The target is a winged helix-turn-helix domain-containing protein from Sunxiuqinia dokdonensis.

Target sequence: MIKADIGNTAGRIWQYLDKNGESTLADIKRDLMLRGSAVRMALGWLARENKIFFYGDEDNLSIILLY

Starting binder: SKEIIDKLESLAKEFSKKLKESPDALLVAEPTLAEIKALRSKVDEIAKKVGKSFQKQLDKIKKIEDPEEQRRAVIRLKDQLSRFIHYYKEEANQ

Computed backbone of the complex, before any changes:
Amino acid sequence: MIKADIGNTAGRIWQYLDKNGESTLADIKRDLMLRGSAVRMALGWLARENKIFFYGDEDNLSIILLY
Amino acid sequence: SKEIIDKLESLAKEFSKKLKESPDALLVAEPTLAEIKALRSKVDEIAKKVGKSFQKQLDKIKKIEDPEEQRRAVIRLKDQLSRFIHYYKEEANQ
């Protein structure tokens, strides 16, 4: 159940990044109406799969898809 | 390498300048991203993958039918590219 939720959220974030390009955690949280913890766990999922790259400052972290 | 990073920053500045001078945002964006591709063999693997990501976004922008919406999307893409180049330059200096 939690694994499926993380996977579903990761898919939504992937589609968001595919549509919008480079985005911040704040953009994703705001636009997908997700809790910060859910976004972070799903970003961890995507990062483990080598699908995203993080850059920028800790309080202004940018996220971009790696196709 | 510092030389490649300096070229990337110069491209970002030129992109902003040409956008102000040209009504056709795609005419400016395509050669800029093509020049970034030409630098790929001289940058690290992550910079190559990020460049591919920007190219995918440009391909989607090409499909936007409304010229004003398309122009706004190119400006957003330029801002996104500038943030990455700034980060990449900062990492090379450390």
């Amino acid at each position: 159940m939690i694994k499926a939720d993380i996977g579903n959220t990761a898919g939504r974030i992937w589609q968001y990044l595919d549509k919008n390009g480079e985005s911040t955690l704040a953009d994703i949280k705001r636009d997908l109406m997700l809790r910060g913890s859910a976004v972070r766990m799903a970003l961890g999922w995507l990062a483990r799969e080598n699908k995203i790259f993080f850059y920028g400052d800790e309080d202004n972290l940018s996220i971009i898809l790696l196709y | 390498s510092k030389e490649i990073i300096d070229k990337l920053e110069s491209l970002a500045k030129e992109f902003s300048k040409k956008l102000k001078e040209s009504p056709d945002a795609l005419l400016v964006a395509e050669p800029t991203l093509a020049e970034i591709k030409a630098l790929r063999s001289k940058v690290d693997e992550i910079a190559k993958k990020v460049g591919k990501s920007f190219q995918k976004q440009l391909d989607k922008i090409k499909k936007i039918e409304d010229p004003e919406e398309q122009r706004r999307a190119v400006i957003r893409l330029k801002d996104q590219l500038s943030r990455f180049i700034h980060y990449y330059k900062e990492e090379a200096n450390q």

Nothing here is measured in a lab: every structure and every outcome is a computed prediction.

## Round 1

The binder edits are Ile46Asn, Gln57Phe, Arg83Tyr and Tyr87Ile. Ile46 and Tyr87 rest against target Phe53, Gln57 hydrogen-bonds to the target backbone at Asp18 and Gly21, and Arg83 forms a salt bridge with target Glu22.

Computationally, the variant binds less well than the starting design, and it has no reliable placement. Losing hydrophobic bulk and polar partners together may explain this.

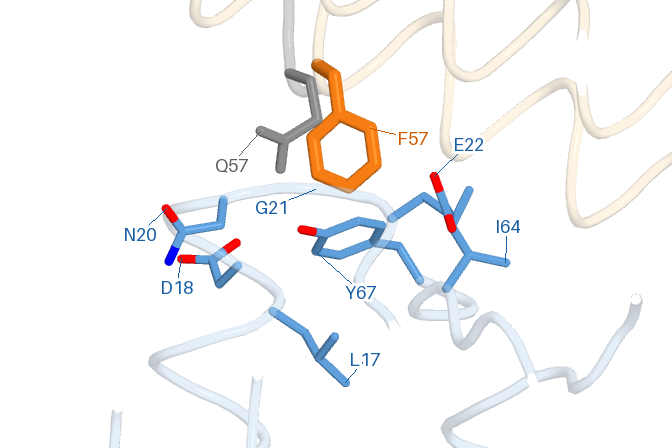
Gln57Phe near target Asp18, Gly21 and Glu22, with the old side chain gray, the new one orange and target residues blue. Throughout, dashed lines are the polar contacts of just the one model drawn; the text goes by what most predictions agree on, which may be fewer bonds.

## Round 2

Tyr87Trp and Glu90Lys both sit in the binder's fourth helix. Tyr87 lies against Phe53 and Tyr55 on a target strand, while Glu90 has no lasting contact.

The pair appears beneficial to predicted binding and is carried forward. Trp87 keeps both aromatic partners and also reaches target Gly56, while Lys90 stays clear. The broader ring plausibly covers this patch better, though neither edit is tried alone.

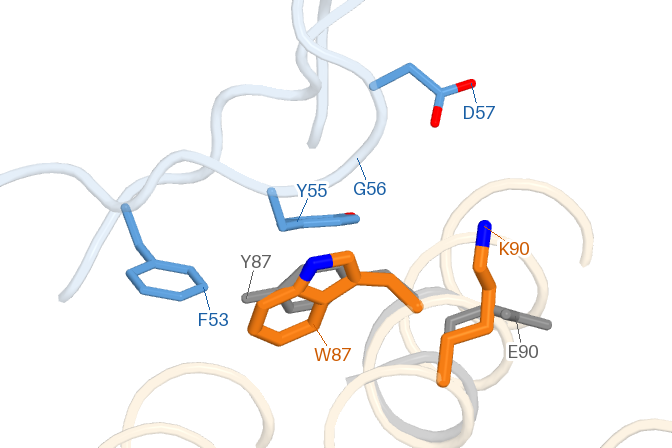
Tyr87Trp and Glu90Lys with target Phe53, Tyr55 and Gly56.

## Round 3

Val50Pro, Phe54Ser and Lys60Ile alter the binder's third helix. Val50 and Phe54 touch target Ile64, and Lys60 pairs with target Asp18.

Following these edits, the target is expected to be bound far more weakly than by the best design so far. The binder sits differently, and none of the new residues holds a contact. Proline may distort the helix, serine offers little hydrophobic surface, and isoleucine cannot form a salt bridge.

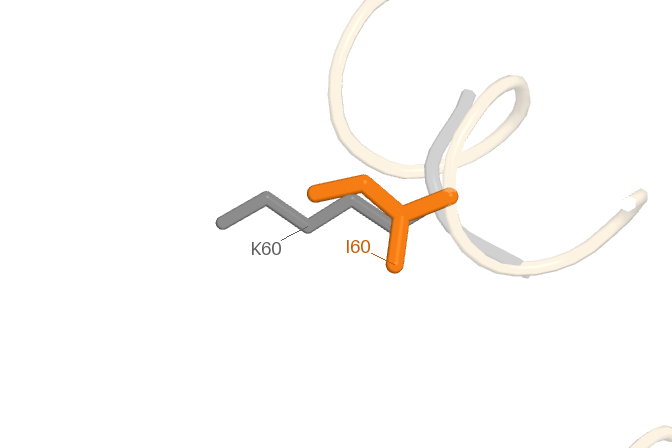
Lys60Ile, with the old binder laid onto the new pose and no target residue close enough to draw.

## Round 4

The edits are Lys49Glu, Arg76Trp, Arg83His and Phe84Trp. On the target, the old residues respectively touch Leu66, graze Lys19 and Asn20, pair with Glu22 and lean on Tyr55.

According to the prediction, this variant binds far worse than the best design so far. No dependable pose emerges. Removing three positive charges and adding a negative one probably suits this acidic site poorly.

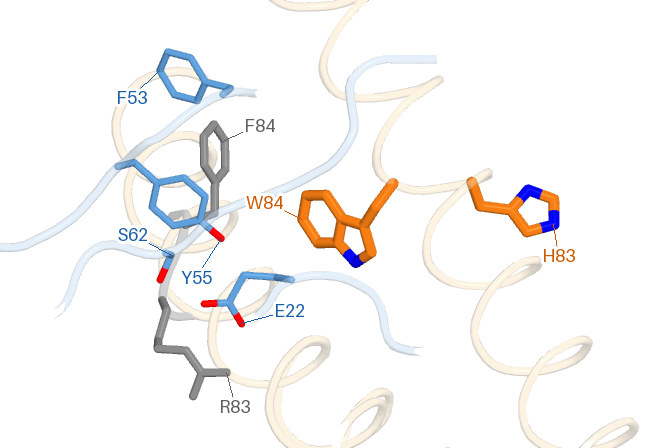
Arg83His and Phe84Trp, laid onto the earlier pose, near target Glu22, Phe53 and Tyr55.

## Round 5

Next come Ser53His, Lys60Arg and Trp87His. Binder Ser53 nestles against target Ile64 and Tyr67 and hydrogen-bonds to the Leu65 backbone. Lys60 holds target Asp18, and Trp87 covers the aromatic patch.

In a phrase, the predicted result is much worse. The complex is too uncertain to show new contacts, but histidine may be too large for position 53 and too small and polar for 87.

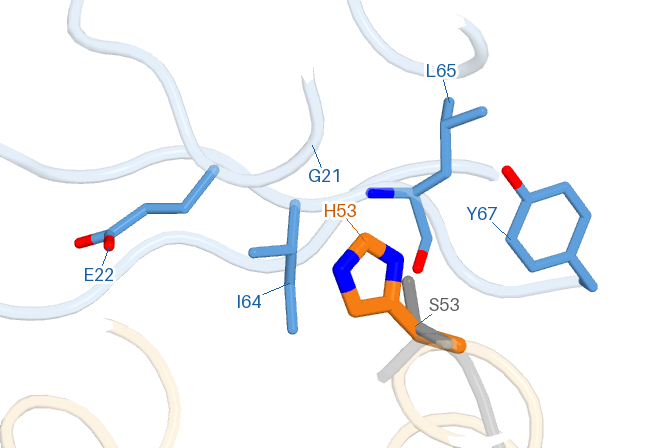
Ser53His near target Ile64, Leu65 and Tyr67.

## Round 6

This round makes Lys49His, Ser53Val, Gln57Asn and Phe84Leu. On the target, Lys49 touches Leu66, Ser53 and Gln57 bond to the backbone at Leu65 and Asp18, and Phe84 meets Tyr55.

Computationally, the variant falls far behind the best design so far, with no convincing pose. Valine lacks serine's hydroxyl and asparagine is shorter than glutamine, so both backbone bonds may suffer.

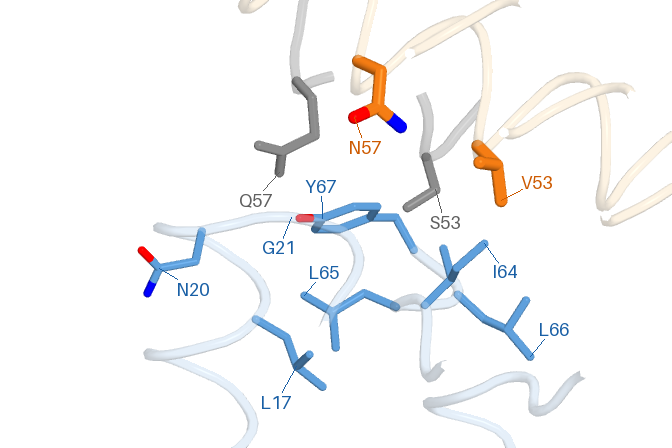
Ser53Val and Gln57Asn near target Gly21, Ile64 and Leu65.

## Round 7

Lys52Leu and Lys60Tyr replace two lysines in the third helix, which contact target Tyr67 and Asp18 respectively.

The pair appears detrimental to predicted binding. Leu52 makes no lasting contact, and Tyr60 only brushes target Lys19. Binder Ile46 also loses target Leu66, and Trp87 loses target Gly56. The missing salt bridge is a likely contributor, since tyrosine has no positive charge to offer.

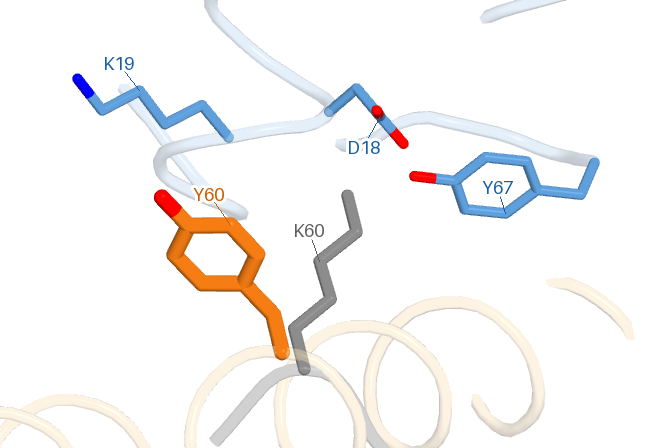
Lys60Tyr near target Asp18, Lys19 and Tyr67.

## Round 8

The edits are Asp44Pro, in a binder loop, and Lys78Gln, Gln80Asn and Glu91Gln, in the fourth helix. Only Gln80 touches the target, bonding to the backbone at Asn20 and Glu22.

Following these edits, the target is predicted to be bound better than by the best design so far, and all four are kept. Asn80 hydrogen-bonds to target Glu22. Binder Val50 gains target Phe53, while Arg76 and Arg83 gain hydrogen bonds to the target's Glu22 backbone and Ser62. The shorter amide may let the helix settle closer, although the other edits could contribute.

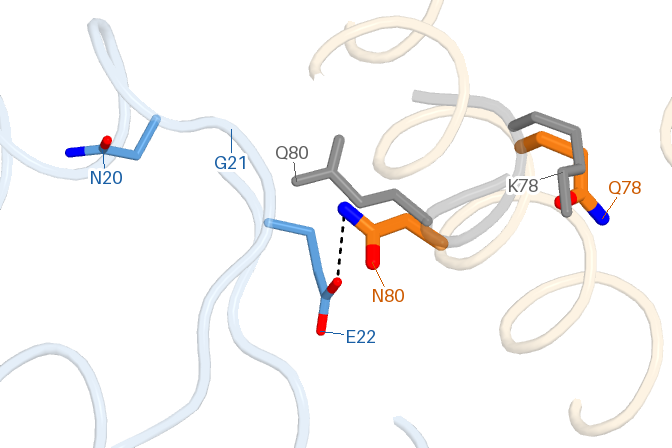
Gln80Asn and Lys78Gln with target Asn20, Gly21 and Glu22.

## Round 9

Leu19Ala and Ala73Gln change the binder's first and fourth helices, at positions with no regular target contact.

According to the prediction, the variant binds far worse than the best design so far. The new residues make no contacts either, so the interface offers no explanation. Disturbed packing within the binder is one possibility.

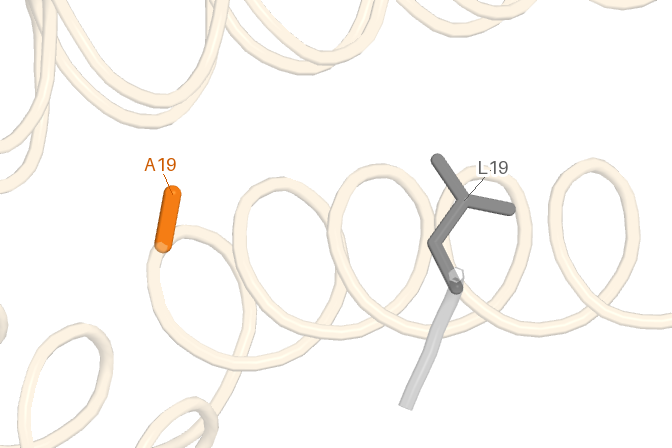
Leu19Ala, with the old binder laid onto the new pose and no target residue near enough to show.

## Round 10

Lys56Leu, Lys60Asp and Asn80Tyr replace residues that contact target Tyr67, Asp18 and Glu22, respectively.

The short verdict on predicted binding is much worse. The variant finds no trustworthy placement. Asp60 would face target Asp18 with a like charge, and tyrosine may crowd the space that Asn80 fills.

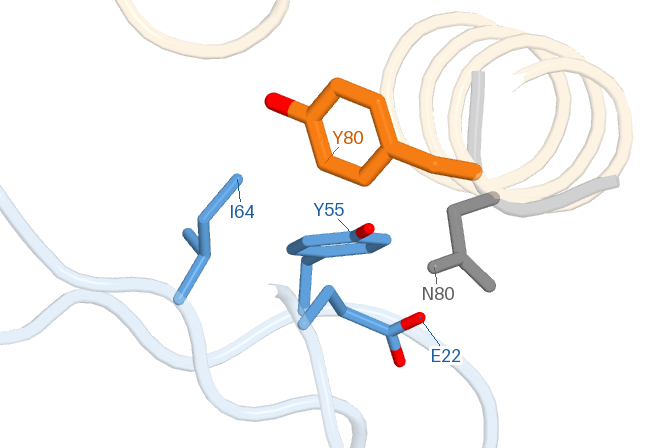
Asn80Tyr, laid onto the earlier pose, near target Glu22, Tyr55 and Ile64.

## Round 11

The edits are Ser53Thr, Lys56Trp and Arg76Gln. Ser53 bonds to the target's Leu65 backbone, and Lys56 lies along target Tyr67. Arg76 bonds to the target backbone at Asn20 and Glu22 and pairs with Asp27.

Computationally, this binder does far worse than the best design so far, and its pose is unresolved. Threonine keeps a hydroxyl but adds bulk, tryptophan adds much more, and glutamine gives up arginine's charge. Any of these could matter.

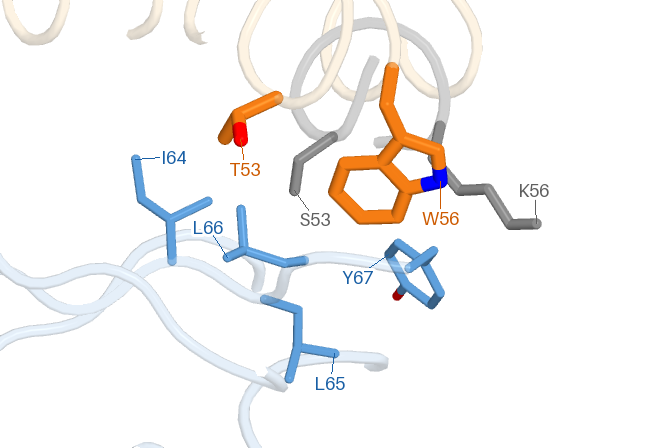
Ser53Thr and Lys56Trp near target Ile64, Leu65 and Tyr67.

## Round 12

Lys56Gln, Arg76Lys and Phe84Glu change the binder's contacts with target Tyr67, the Asn20 and Glu22 backbone, and Tyr55, respectively.

The set appears strongly detrimental to predicted binding, leaving no reliable pose. Lysine keeps arginine's charge but has fewer ways to hydrogen-bond, and glutamate is probably a poor partner for an aromatic surface.

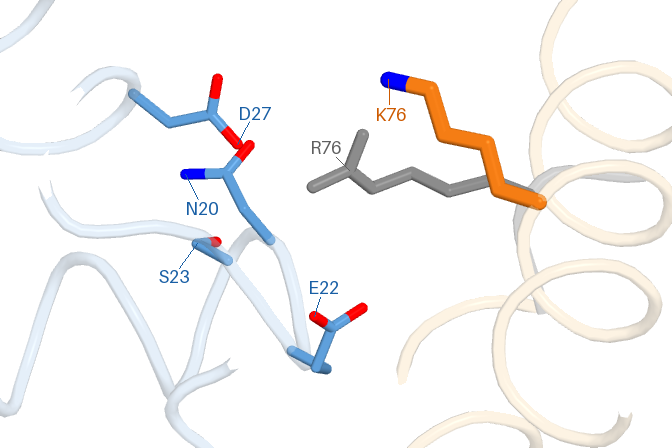
Arg76Lys, laid onto the earlier pose, near target Asn20, Glu22 and Asp27.

## Round 13

This round makes Asp6Asn, Phe54Tyr and Pro67Lys. Only Phe54, in the third helix, touches the target, at Ile64.

Following these edits, the target is expected to be bound better than by the best design so far, so all three stay. Tyr54 now rests on target Glu22 and hydrogen-bonds to it. Binder Phe84 gains target Phe53 and a backbone hydrogen bond to Tyr55. In exchange, Ser53 loses target Ile64, Arg83 loses target Ser62, and Asn80 bonds to the backbone of Glu22 instead of its side chain. The added hydroxyl is a plausible cause, though it is not isolated.

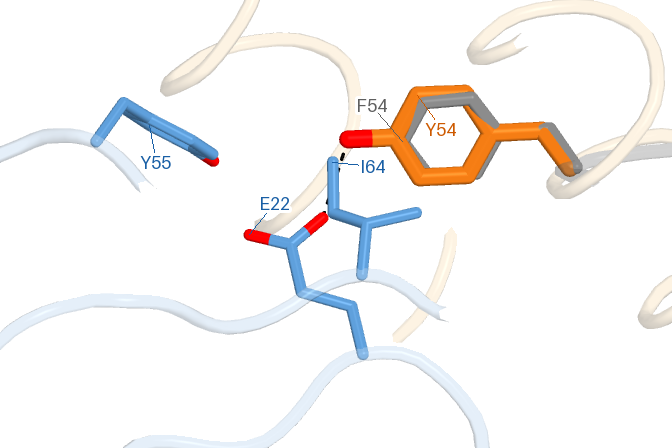
Phe54Tyr with target Glu22, Tyr55 and Ile64.

## Round 14

Glu21Lys, Thr32Ile and Lys37Ala fall in the binder's first two helices, with no sustained target contact.

According to the prediction, the variant binds about as well as the best design so far, which stays unchanged. The replacements also keep off the target, which probably explains the small effect.

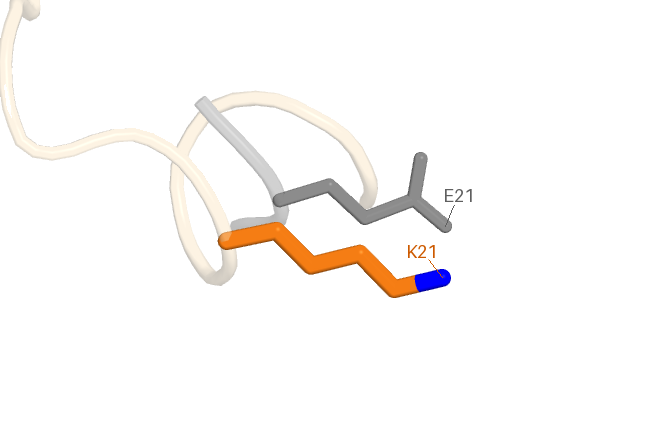
Glu21Lys, with no target residue close enough to draw.

## Round 15

Ser41Ala and Lys42Gln sit in a binder loop, where neither old residue holds on to the target.

Summed up, the predicted effect is much worse. Neither new residue contacts the target, so the contacts leave this unexplained. The loop might help position the third helix.

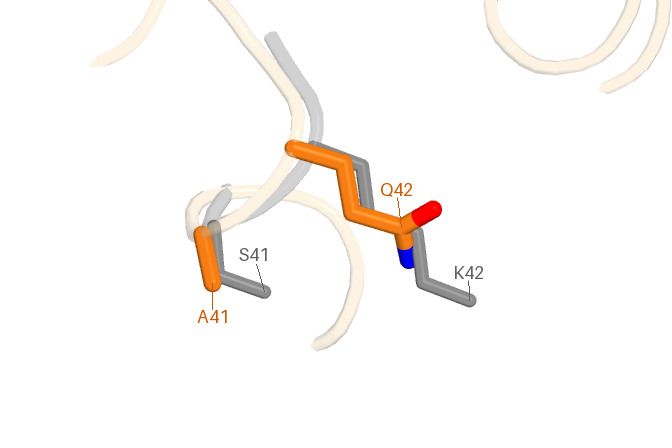
Ser41Ala and Lys42Gln, with no target residue near enough to show.

## Round 16

The edits are Val50Tyr and Gln57Trp. Val50 fits against target Phe53 and Ile64, and Gln57 bonds to the target backbone at Asp18 and Gly21.

Computationally, the variant compares very poorly with the best design so far and has no credible pose. Both rings may be too large, and tryptophan cannot reproduce the amide's hydrogen bonds.

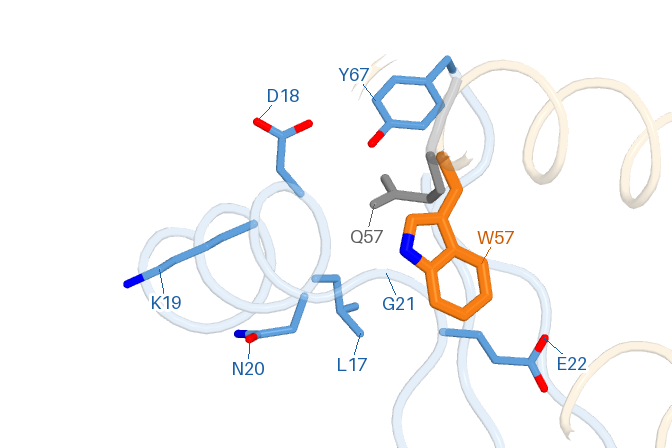
Gln57Trp near target Asp18, Gly21 and Glu22.

## Round 17

Lys49Arg, Lys56Arg and Asn80Tyr replace residues that respectively graze target Leu66, lie on target Tyr67 and bond to the target's Glu22 backbone.

The combination appears very damaging to predicted binding, and the pose is uncertain. Both arginines preserve charge, so suspicion falls on Tyr80, shared with round 10, although position 56 changes in both rounds too.

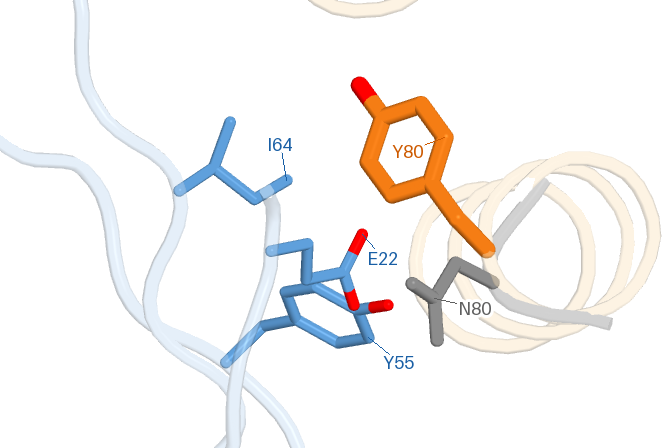
Asn80Tyr, laid onto the earlier pose, beside target Glu22, Tyr55 and Ile64.

## What the predictions favor

The best design overall comes from round 13 and includes the edits from rounds 2 and 8. It has a confidently modelled interface and is predicted to bind far better than the starting design.

Final binder: SKEIINKLESLAKEFSKKLKESPDALLVAEPTLAEIKALRSKVPEIAKKVGKSYQKQLDKIKKIEDKEEQRRAVIRLQDNLSRFIHWYKKQANQ

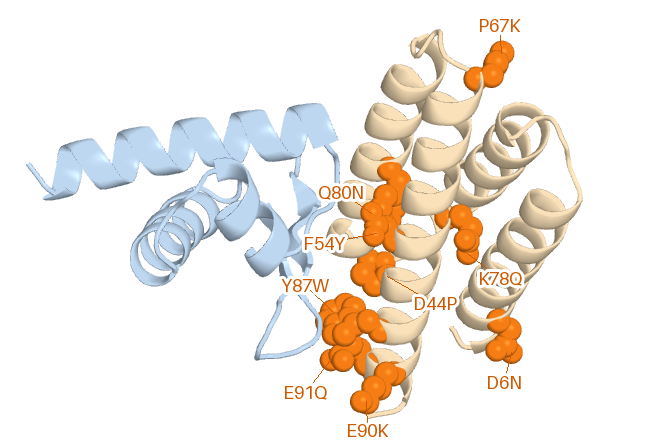
The final complex, with the target pale blue, the binder pale orange and side chains that differ from the start as orange spheres.

The predictions favor a binder whose third and fourth helices cover the target's hydrophobic strands. Binder Ile46 and Val50 supply compact nonpolar side chains for target Phe53, Leu66 and Ile64, while Phe84 and Trp87 supply rings for target Phe53 and Tyr55. Small, polar Ser53 reaches the target's Leu65 backbone, and the long Lys56 lies along target Tyr67.

The target's acidic stretch from Asp18 to Glu22 calls for positive charges and hydrogen-bond donors. Binder Lys60 and Arg83 provide the salt bridges, Tyr54 offers a hydroxyl to target Glu22, and Gln57, Arg76 and Asn80 bond to the exposed backbone.

Because edits come in groups, the cautions are inferences. The predictions disfavor extra bulk at binder positions 50, 53, 57 and 80, acids at 60 or 84, and replacing the arginines at 76 and 83. Distance from the interface is no guarantee of safety either, since the paired edits at 19 and 73 and at 41 and 42 both sharply weaken predicted binding.